Client: The target is a glutathione transferase from Aculeata: MPLNIHDIRHKIAAFHYEEDEKVKTAKRKAAEETLPFILERLDQQVKENDGYFYDGTLSWADLTFVALLDYLNFMYKSDLIENYENLKLLEKKVLLLPKIKNWIERRPVSEF

The starting nanobody, numbered sequentially along its chain: EVQLVESGGGLVQAGGSLRLSCVASGIILGFRMMAWYRQPPGNERDWVATIYYDDLEYADSVKGRFTVSRDNAKNTLYLQMNSLEPEDTATYYCWDVHLDIWGQGTLVTVSS

Backbone model:
């Protein structure tokens, strides 16, 4: 089973919200040592599944990952996926979906 | 608050060159997917170019004449426009694909 995006979020949030500067620095260092292993596994998973996290096709896991990347990069203060070619290709595919480009023109007319 | 501000537009003779800038505030551009669009007078916005990390894509009408780039130290996206033609006359916009945020635009007028 692929790694849960929540593991990444937990490690980053642990230092981002920490108020004690010495503890924050230690937690950030621990995250910097651990996150590459998680990200390498996710990158390999995307490679092995023809460019998606699951079954060679677009799924909610792909959308969720890309939707959270901006927030995660903000908290981390760096680009999490710069060195992971398959994750970058996944992000590019999701960002170029017609839904994103045509959001305003395709908004539902009625809602309840 | 996130803002994109374009500048560098103006009046130029056919065959001339202009360099447009898009300065971002409230976010760090990094290697985000960014695009240039243009809106000719009385027409809809047309895609011009997209940049994502080192991947550059251009509309057929501008290939070989326009170059998109960015300077992360200045948090600025550029559009170098060479060999300008009257049909390049438009208001040019930069667009942050991740946030769906547009700048206010800068007018380019190419006279024959």
């Amino acid at each position: 089973m692929p790694l849960n995006i929540h593991d990444i979020r937990h490690k980053i949030a642990a230092f981002h919200y920490e108020e004690d500067e010495k503890v924050k620095t230690a937690k950030r260092k621990a995250a910097e040592e651990t996150l590459p292993f998680i990200l390498e596994r996710l990158d390999q998973q995307v490679k092995e599944n023809d460019g998606y996290f699951y079954d060679g096709t677009l799924s909610w896991a792909d959308l969720t990952f890309v939707a959270l990347l901006d927030y995660l990069n903000f908290m981390y203060k760096s680009d999490l996926i710069e060195n992971y070619e398959n994750l970058k290709l996944l992000e590019k595919k999701v960002l170029l979906l017609p839904k994103i480009k045509n959001w305003i023109e395709r908004r539902p007319v009625s809602e309840f | 608050e996130v803002q994109l501000v374009e500048s560098g537009g103006g009046l130029v003779q056919a065959g001339g060159s202009l360099r447009l800038s898009c300065v971002a505030s409230g976010i760090i551009l990094g290697f985000r997917m960014m695009a240039w669009y243009r809106q000719p007078p009385g027409n809809e916005r047309d895609w011009v170019a997209t940049i994502y990390y080192d991947d550059l894509e251009y509309a057929d009408s501008v290939k070989g004449r326009f170059t998109v780039s960015r300077d992360n130290a200045k948090n600025t996206l550029y559009l170098q426009m060479n060999s300008l033609e009257p049909e390049d006359t438009a208001t040019y916009y930069c667009w942050d694909v991740h946030l769906d945020i547009w700048g206010q635009g800068t007018l380019v007028t190419v006279s024959s």

Consultant: The structures and outcomes here are all model predictions, untested by experiment.

Client: The first mutant swaps H to Q at binder position 98. What happens?

Consultant: Computed binding goes down, so the starting design remains the baseline. H98, in CDR3, rests against target L95. With glutamine the model cannot place the binder reliably, and that contact alone doesn't explain why.

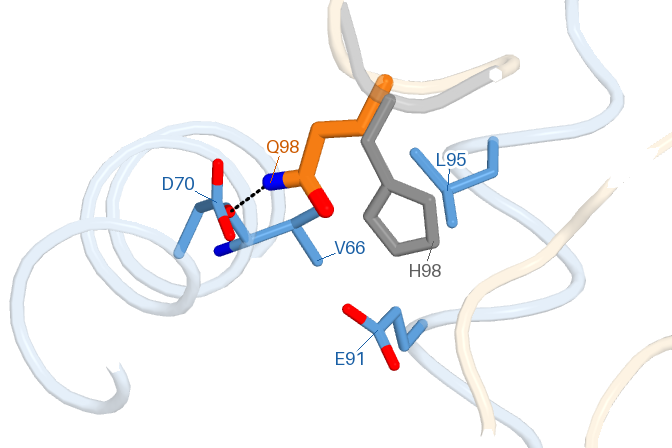
H to Q at position 98 near target D70, E91 and L95, with the old side chain gray, the new orange and the target blue. Here and below, any dashes link polar atoms that lie close in one sampled model; only those that persist from model to model count as bonds in the text.

Client: What about V to R at position 97?

Consultant: Predicted affinity is higher, making this the baseline. In CDR3, valine only grazes target L95 and I100. Arginine hydrogen bonds to the L95 backbone and lies against L95 and K101, probably helped by its reach and polar tip. The binder shifts, bringing its F31 against target D79.

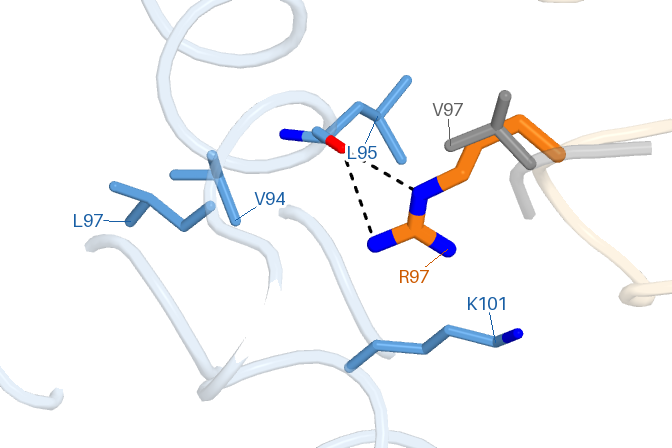
V to R at position 97 near target L95 and K101.

Client: Y to F at position 52, Y to V at 53 and R to F at 97?

Consultant: The modelled interaction gets far weaker, with no dependable pose. In the baseline's CDR2, Y52 hydrogen bonds to target E91 and the K88 backbone, and Y53 to target D79. None of the replacements can make those bonds or R97's, though the blame can't be divided.

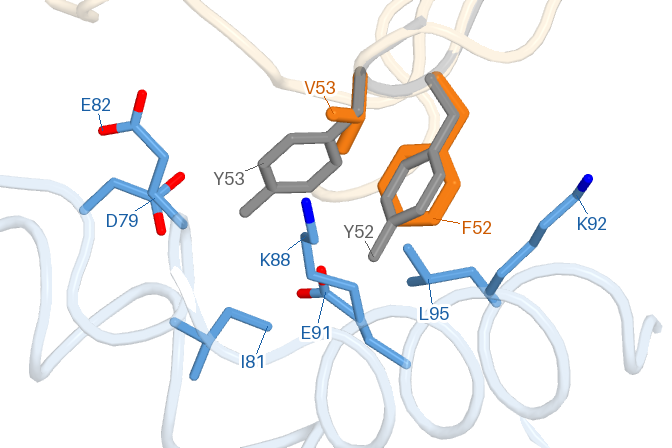
The swaps at 52 and 53 on the baseline pose, near target D79, K88 and E91.

Client: F to W at position 31?

Consultant: This is predicted to diminish binding sharply. F31, in CDR1, lies against target D79 and E82. The larger ring may fit poorly in this baseline, but the mutant's placement is too uncertain to tell.

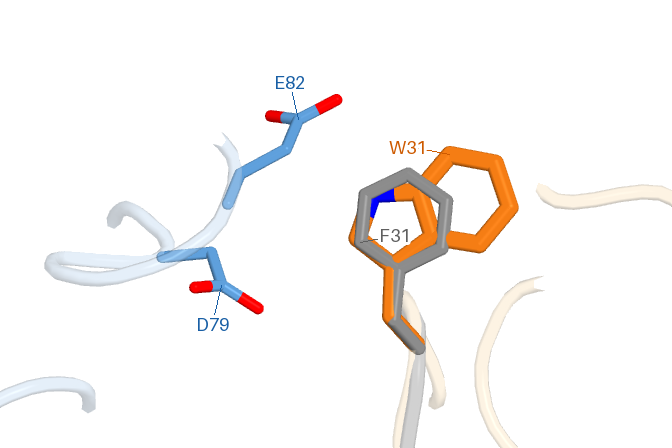
F to W at position 31 on the baseline pose, near target D79 and E82.

Client: Y to F at position 53, with R to Y at 97?

Consultant: Predicted affinity is much lower, and the docking is unreliable. Phenylalanine lacks the hydroxyl that bonds to target D79, while tyrosine may not reach the target's L95 backbone as arginine does. Either could matter.

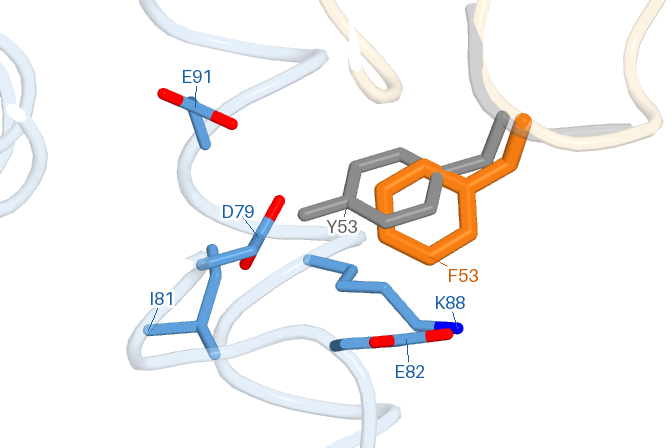
Y to F at position 53 on the baseline pose, near target D79, E82 and K88.

Client: F to R at position 31 and D to Y at 55?

Consultant: Computed binding goes down steeply, with no clear pose. Arginine might seem suited to target D79 and E82, but it replaces a ring that contacts them, and tyrosine removes the charge behind the salt bridge from CDR2's D55 to target K92.

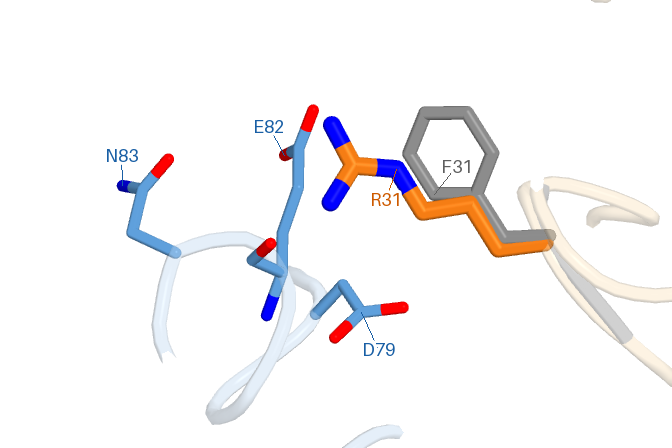
F to R at position 31 on the baseline pose, near target D79 and E82.

Client: Y to N at position 53 and L to G at 99?

Consultant: That is expected to be a much weaker binder, and its position is unresolved. Asparagine probably can't span target D79, E82 and K88 as tyrosine does. L99 only brushes target D70, but glycine could loosen CDR3.

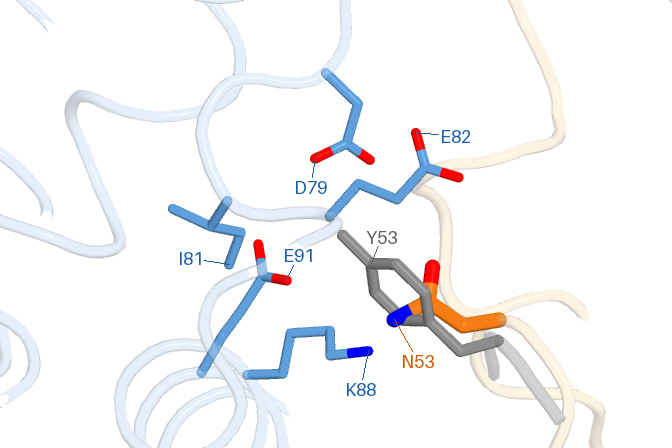
Y to N at position 53 on the baseline pose, near target D79, E82 and K88.

Client: H to Q at position 98 again, now with R97 present?

Consultant: The modelled interaction gets much weaker. Histidine still sits against target L95 in this baseline, and glutamine again leaves the placement uncertain. R97 doesn't rescue the swap.

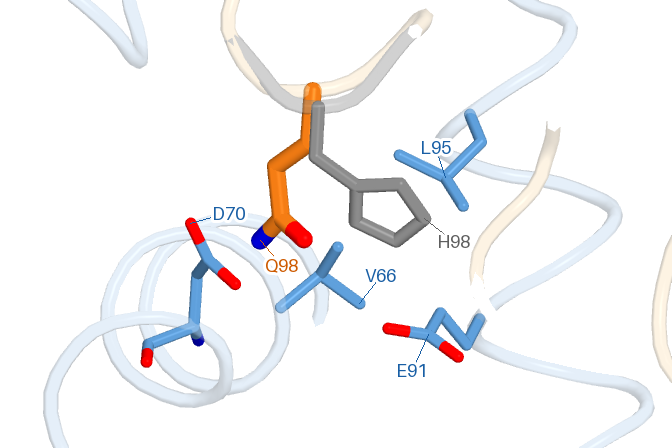
H to Q at position 98 on the baseline pose, near target D70, E91 and L95.

Client: F to W at position 31, Y to R at 53 and L to R at 99?

Consultant: Together they are predicted to boost binding, and become the baseline. R53 replaces tyrosine's hydrogen bond with salt bridges to target D79 and E91, and lies along I81 and K88. R99 turns a glancing contact with target D70 into a salt bridge. The binder shifts: W31 covers target N73, S78 and D79, and binder I28 meets target K77. Since W31 alone lowers predicted affinity, its effect seems to depend on the arginines.

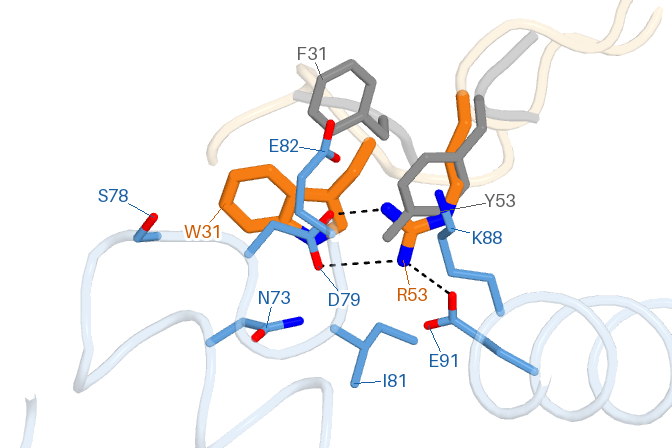
The swaps at 31 and 53 near target N73, S78, D79 and E91.

Client: R to H at position 32, with H to Q at 98?

Consultant: Computed binding goes up, and both swaps join the baseline. In CDR1, H32 hydrogen bonds to target D70 in place of arginine's salt bridge, while Q98 keeps the contact with target L95. Binder W31 takes over target K77 from I28. With R99 already pairing with D70, a second arginine may be unnecessary, but neither swap can be credited separately.

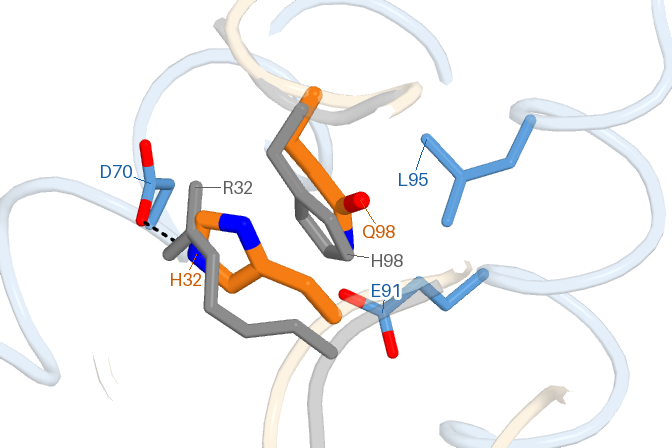
The swaps at 32 and 98 near target D70 and L95.

Client: W back to F at position 31, and R back to V at 97?

Consultant: Predicted affinity is far lower. The smaller ring loses target K77, and valine gives up the backbone bond to target L95, hardly reaching that residue. Binder D100 also loses its salt bridge to target K99.

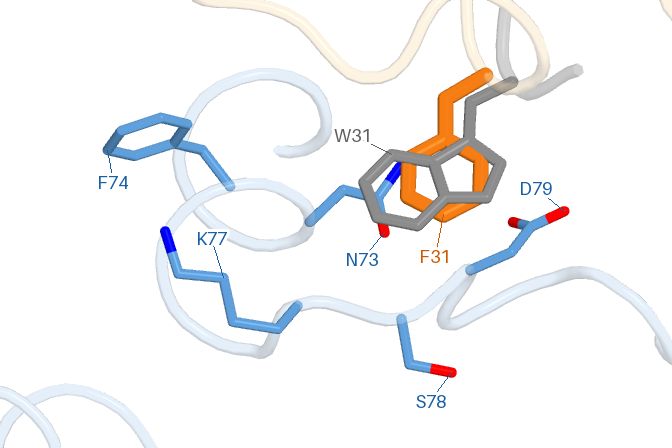
W to F at position 31 near target N73, K77, S78 and D79.

Client: R to F at position 53?

Consultant: This is expected to be a far weaker binder, without a trustworthy pose. Phenylalanine can't form arginine's salt bridges to target D79 and E91, which suggests bulk is no substitute for positive charge there.

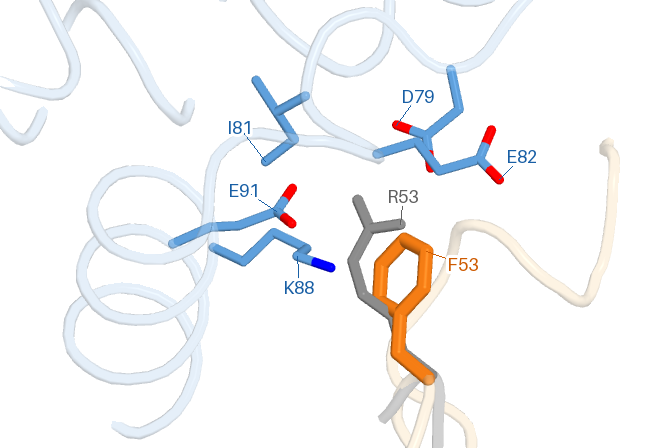
R to F at position 53 on the baseline pose, near target D79 and E91.

Client: H to E at position 32, D to W at 55 and R to L at 97?

Consultant: Computed binding goes down sharply, and no convincing arrangement emerges. Glutamate would put negative charge beside target D70, tryptophan can't pair with target K92, and leucine's side chain can't bond to the target's L95 backbone. Any of these could contribute.

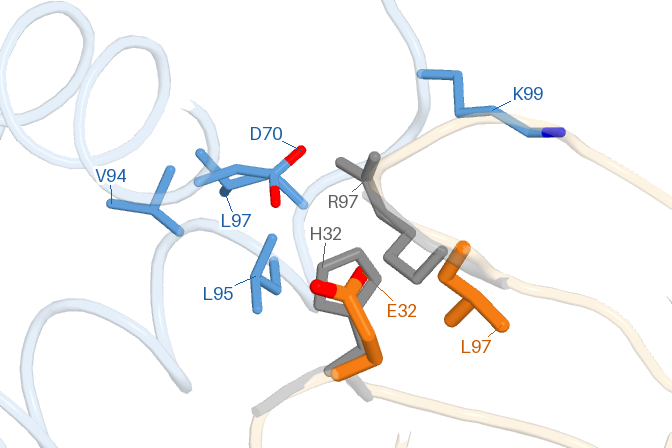
The swaps at 32 and 97 on the baseline pose, near target D70 and L95.

Client: G to N at position 26 and Y to A at 52?

Consultant: The modelled interaction gets far weaker, and the pose is doubtful. G26, in CDR1, has no lasting target contact. Losing Y52 is the likelier cause, since alanine removes both its hydrogen bonds and the ring lying against target E91, K92 and L95.

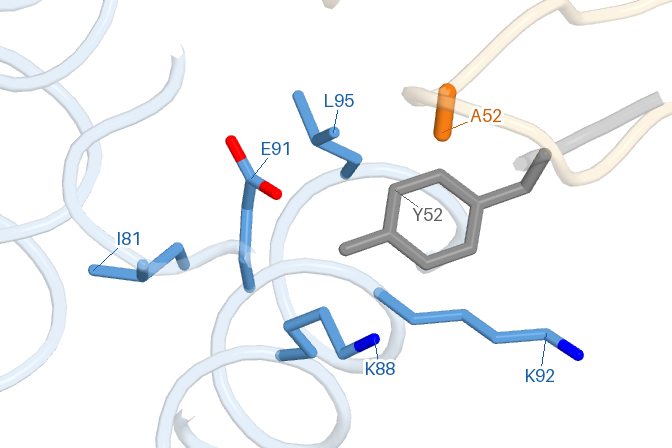
Y to A at position 52 near target K88, E91, K92 and L95.

Client: G to S at position 26 and Y to F at 52?

Consultant: Predicted affinity is much lower. Serine, like glycine, makes no consistent contact. F52 keeps the ring contacts but loses the hydrogen bonds to target K88 and E91. Binder D100 also leaves target K99 for K101, losing its salt bridge.

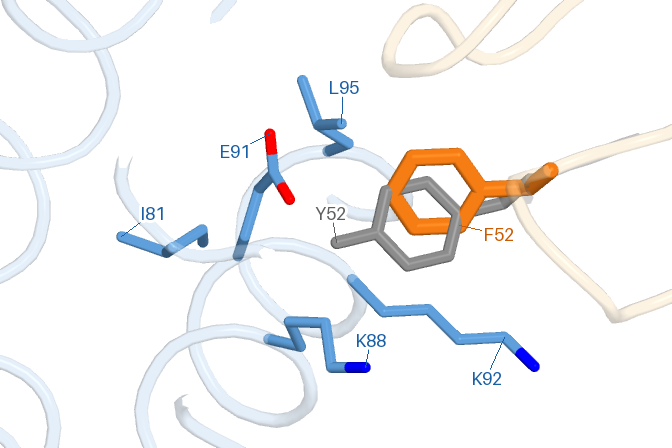
Y to F at position 52 near target K88, E91, K92 and L95.

Client: W to T at position 31 and D to E at 55?

Consultant: The pair is predicted to diminish binding greatly. E55 keeps the salt bridge to target K92 but fits less snugly, and threonine retains only target D79 from tryptophan's patch. Binder I28 moves onto target N73, F74 and K77, apparently without compensating. Binder Y52 loses target L95, and binder D100 loses target K99.

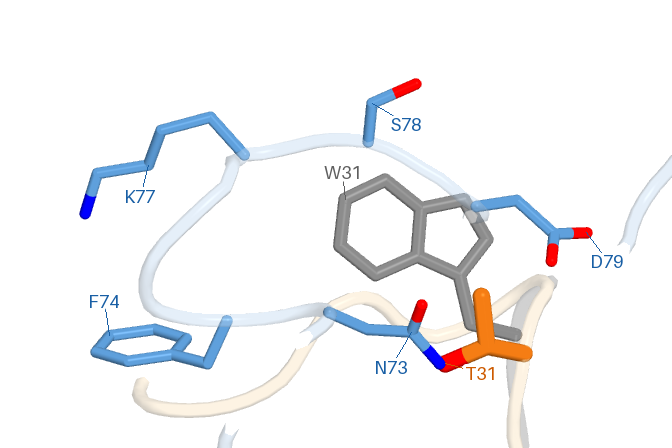
W to T at position 31 near target N73, K77, S78 and D79.

Client: G to L at position 26, Y to W at 52 and R to E at 53?

Consultant: Computed binding goes down steeply, leaving no credible pose. Glutamate would likely repel target D79 and E91, arginine's partners, and tryptophan lacks tyrosine's hydroxyl. The role of L26 is unclear.

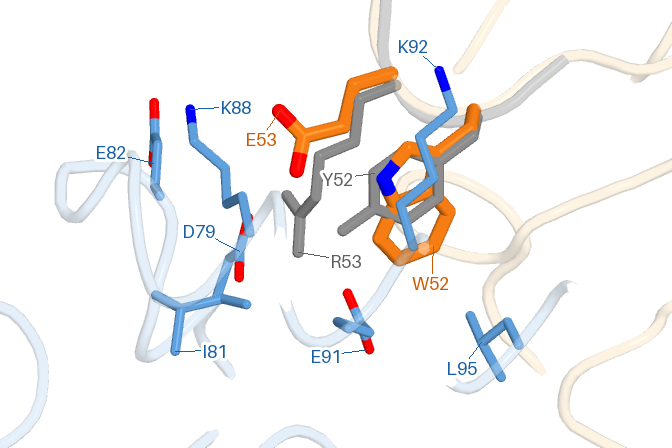
The swaps at 52 and 53 on the baseline pose, near target D79, K88 and E91.

Client: Y to F at position 52 alone?

Consultant: It is expected to be a much weaker binder. The ring still meets target E91, K92 and L95, but the hydrogen bonds to E91 and the K88 backbone vanish. Binder R53 loses target I81, and binder D100 sits less closely against target K99. Only the hydroxyl differs, so it appears to be an anchor.

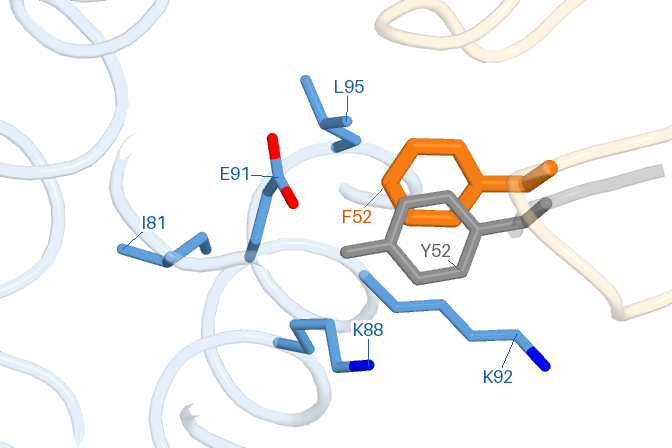
Y to F at position 52 near target I81, K88, E91 and K92.

Client: Which design is best overall?

Consultant: The baseline carrying W31, H32, R53, R97, Q98 and R99. Its predicted affinity is far higher than the starting design's, and its interface is modelled with confidence: EVQLVESGGGLVQAGGSLRLSCVASGIILGWHMMAWYRQPPGNERDWVATIYRDDLEYADSVKGRFTVSRDNAKNTLYLQMNSLEPEDTATYYCWDRQRDIWGQGTLVTVSS

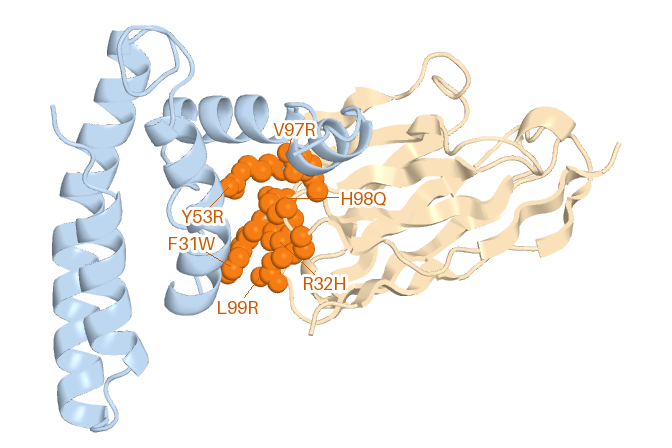
The final complex, with the target pale blue, the binder pale orange and side chains differing from the start as orange spheres.

Client: What does this target want from a binder?

Consultant: The predictions favor matched charges and hydrogen bonds around a small hydrophobic patch. Tyrosine at binder position 52 bonds to target E91 and the K88 backbone, while arginine at 53 bridges target D79 and E91. Arginine at 97 reaches the target's L95 backbone, and binder M33 and Q98 also cover L95. Binder R99 and H32 share target D70, and aspartates at 55 and 100 pair with target K92 and K99. Tryptophan at 31 spreads across target N73 and K77 to D79, but like Q98, it is favored only in combination.

The predictions argue against removing the hydroxyl at 52 or the charge at 53. Less certainly, since these swaps come in groups, they disfavor hydrophobic residues at 97, bulky uncharged ones at 55, small ones at 31, and acids facing the target's acids.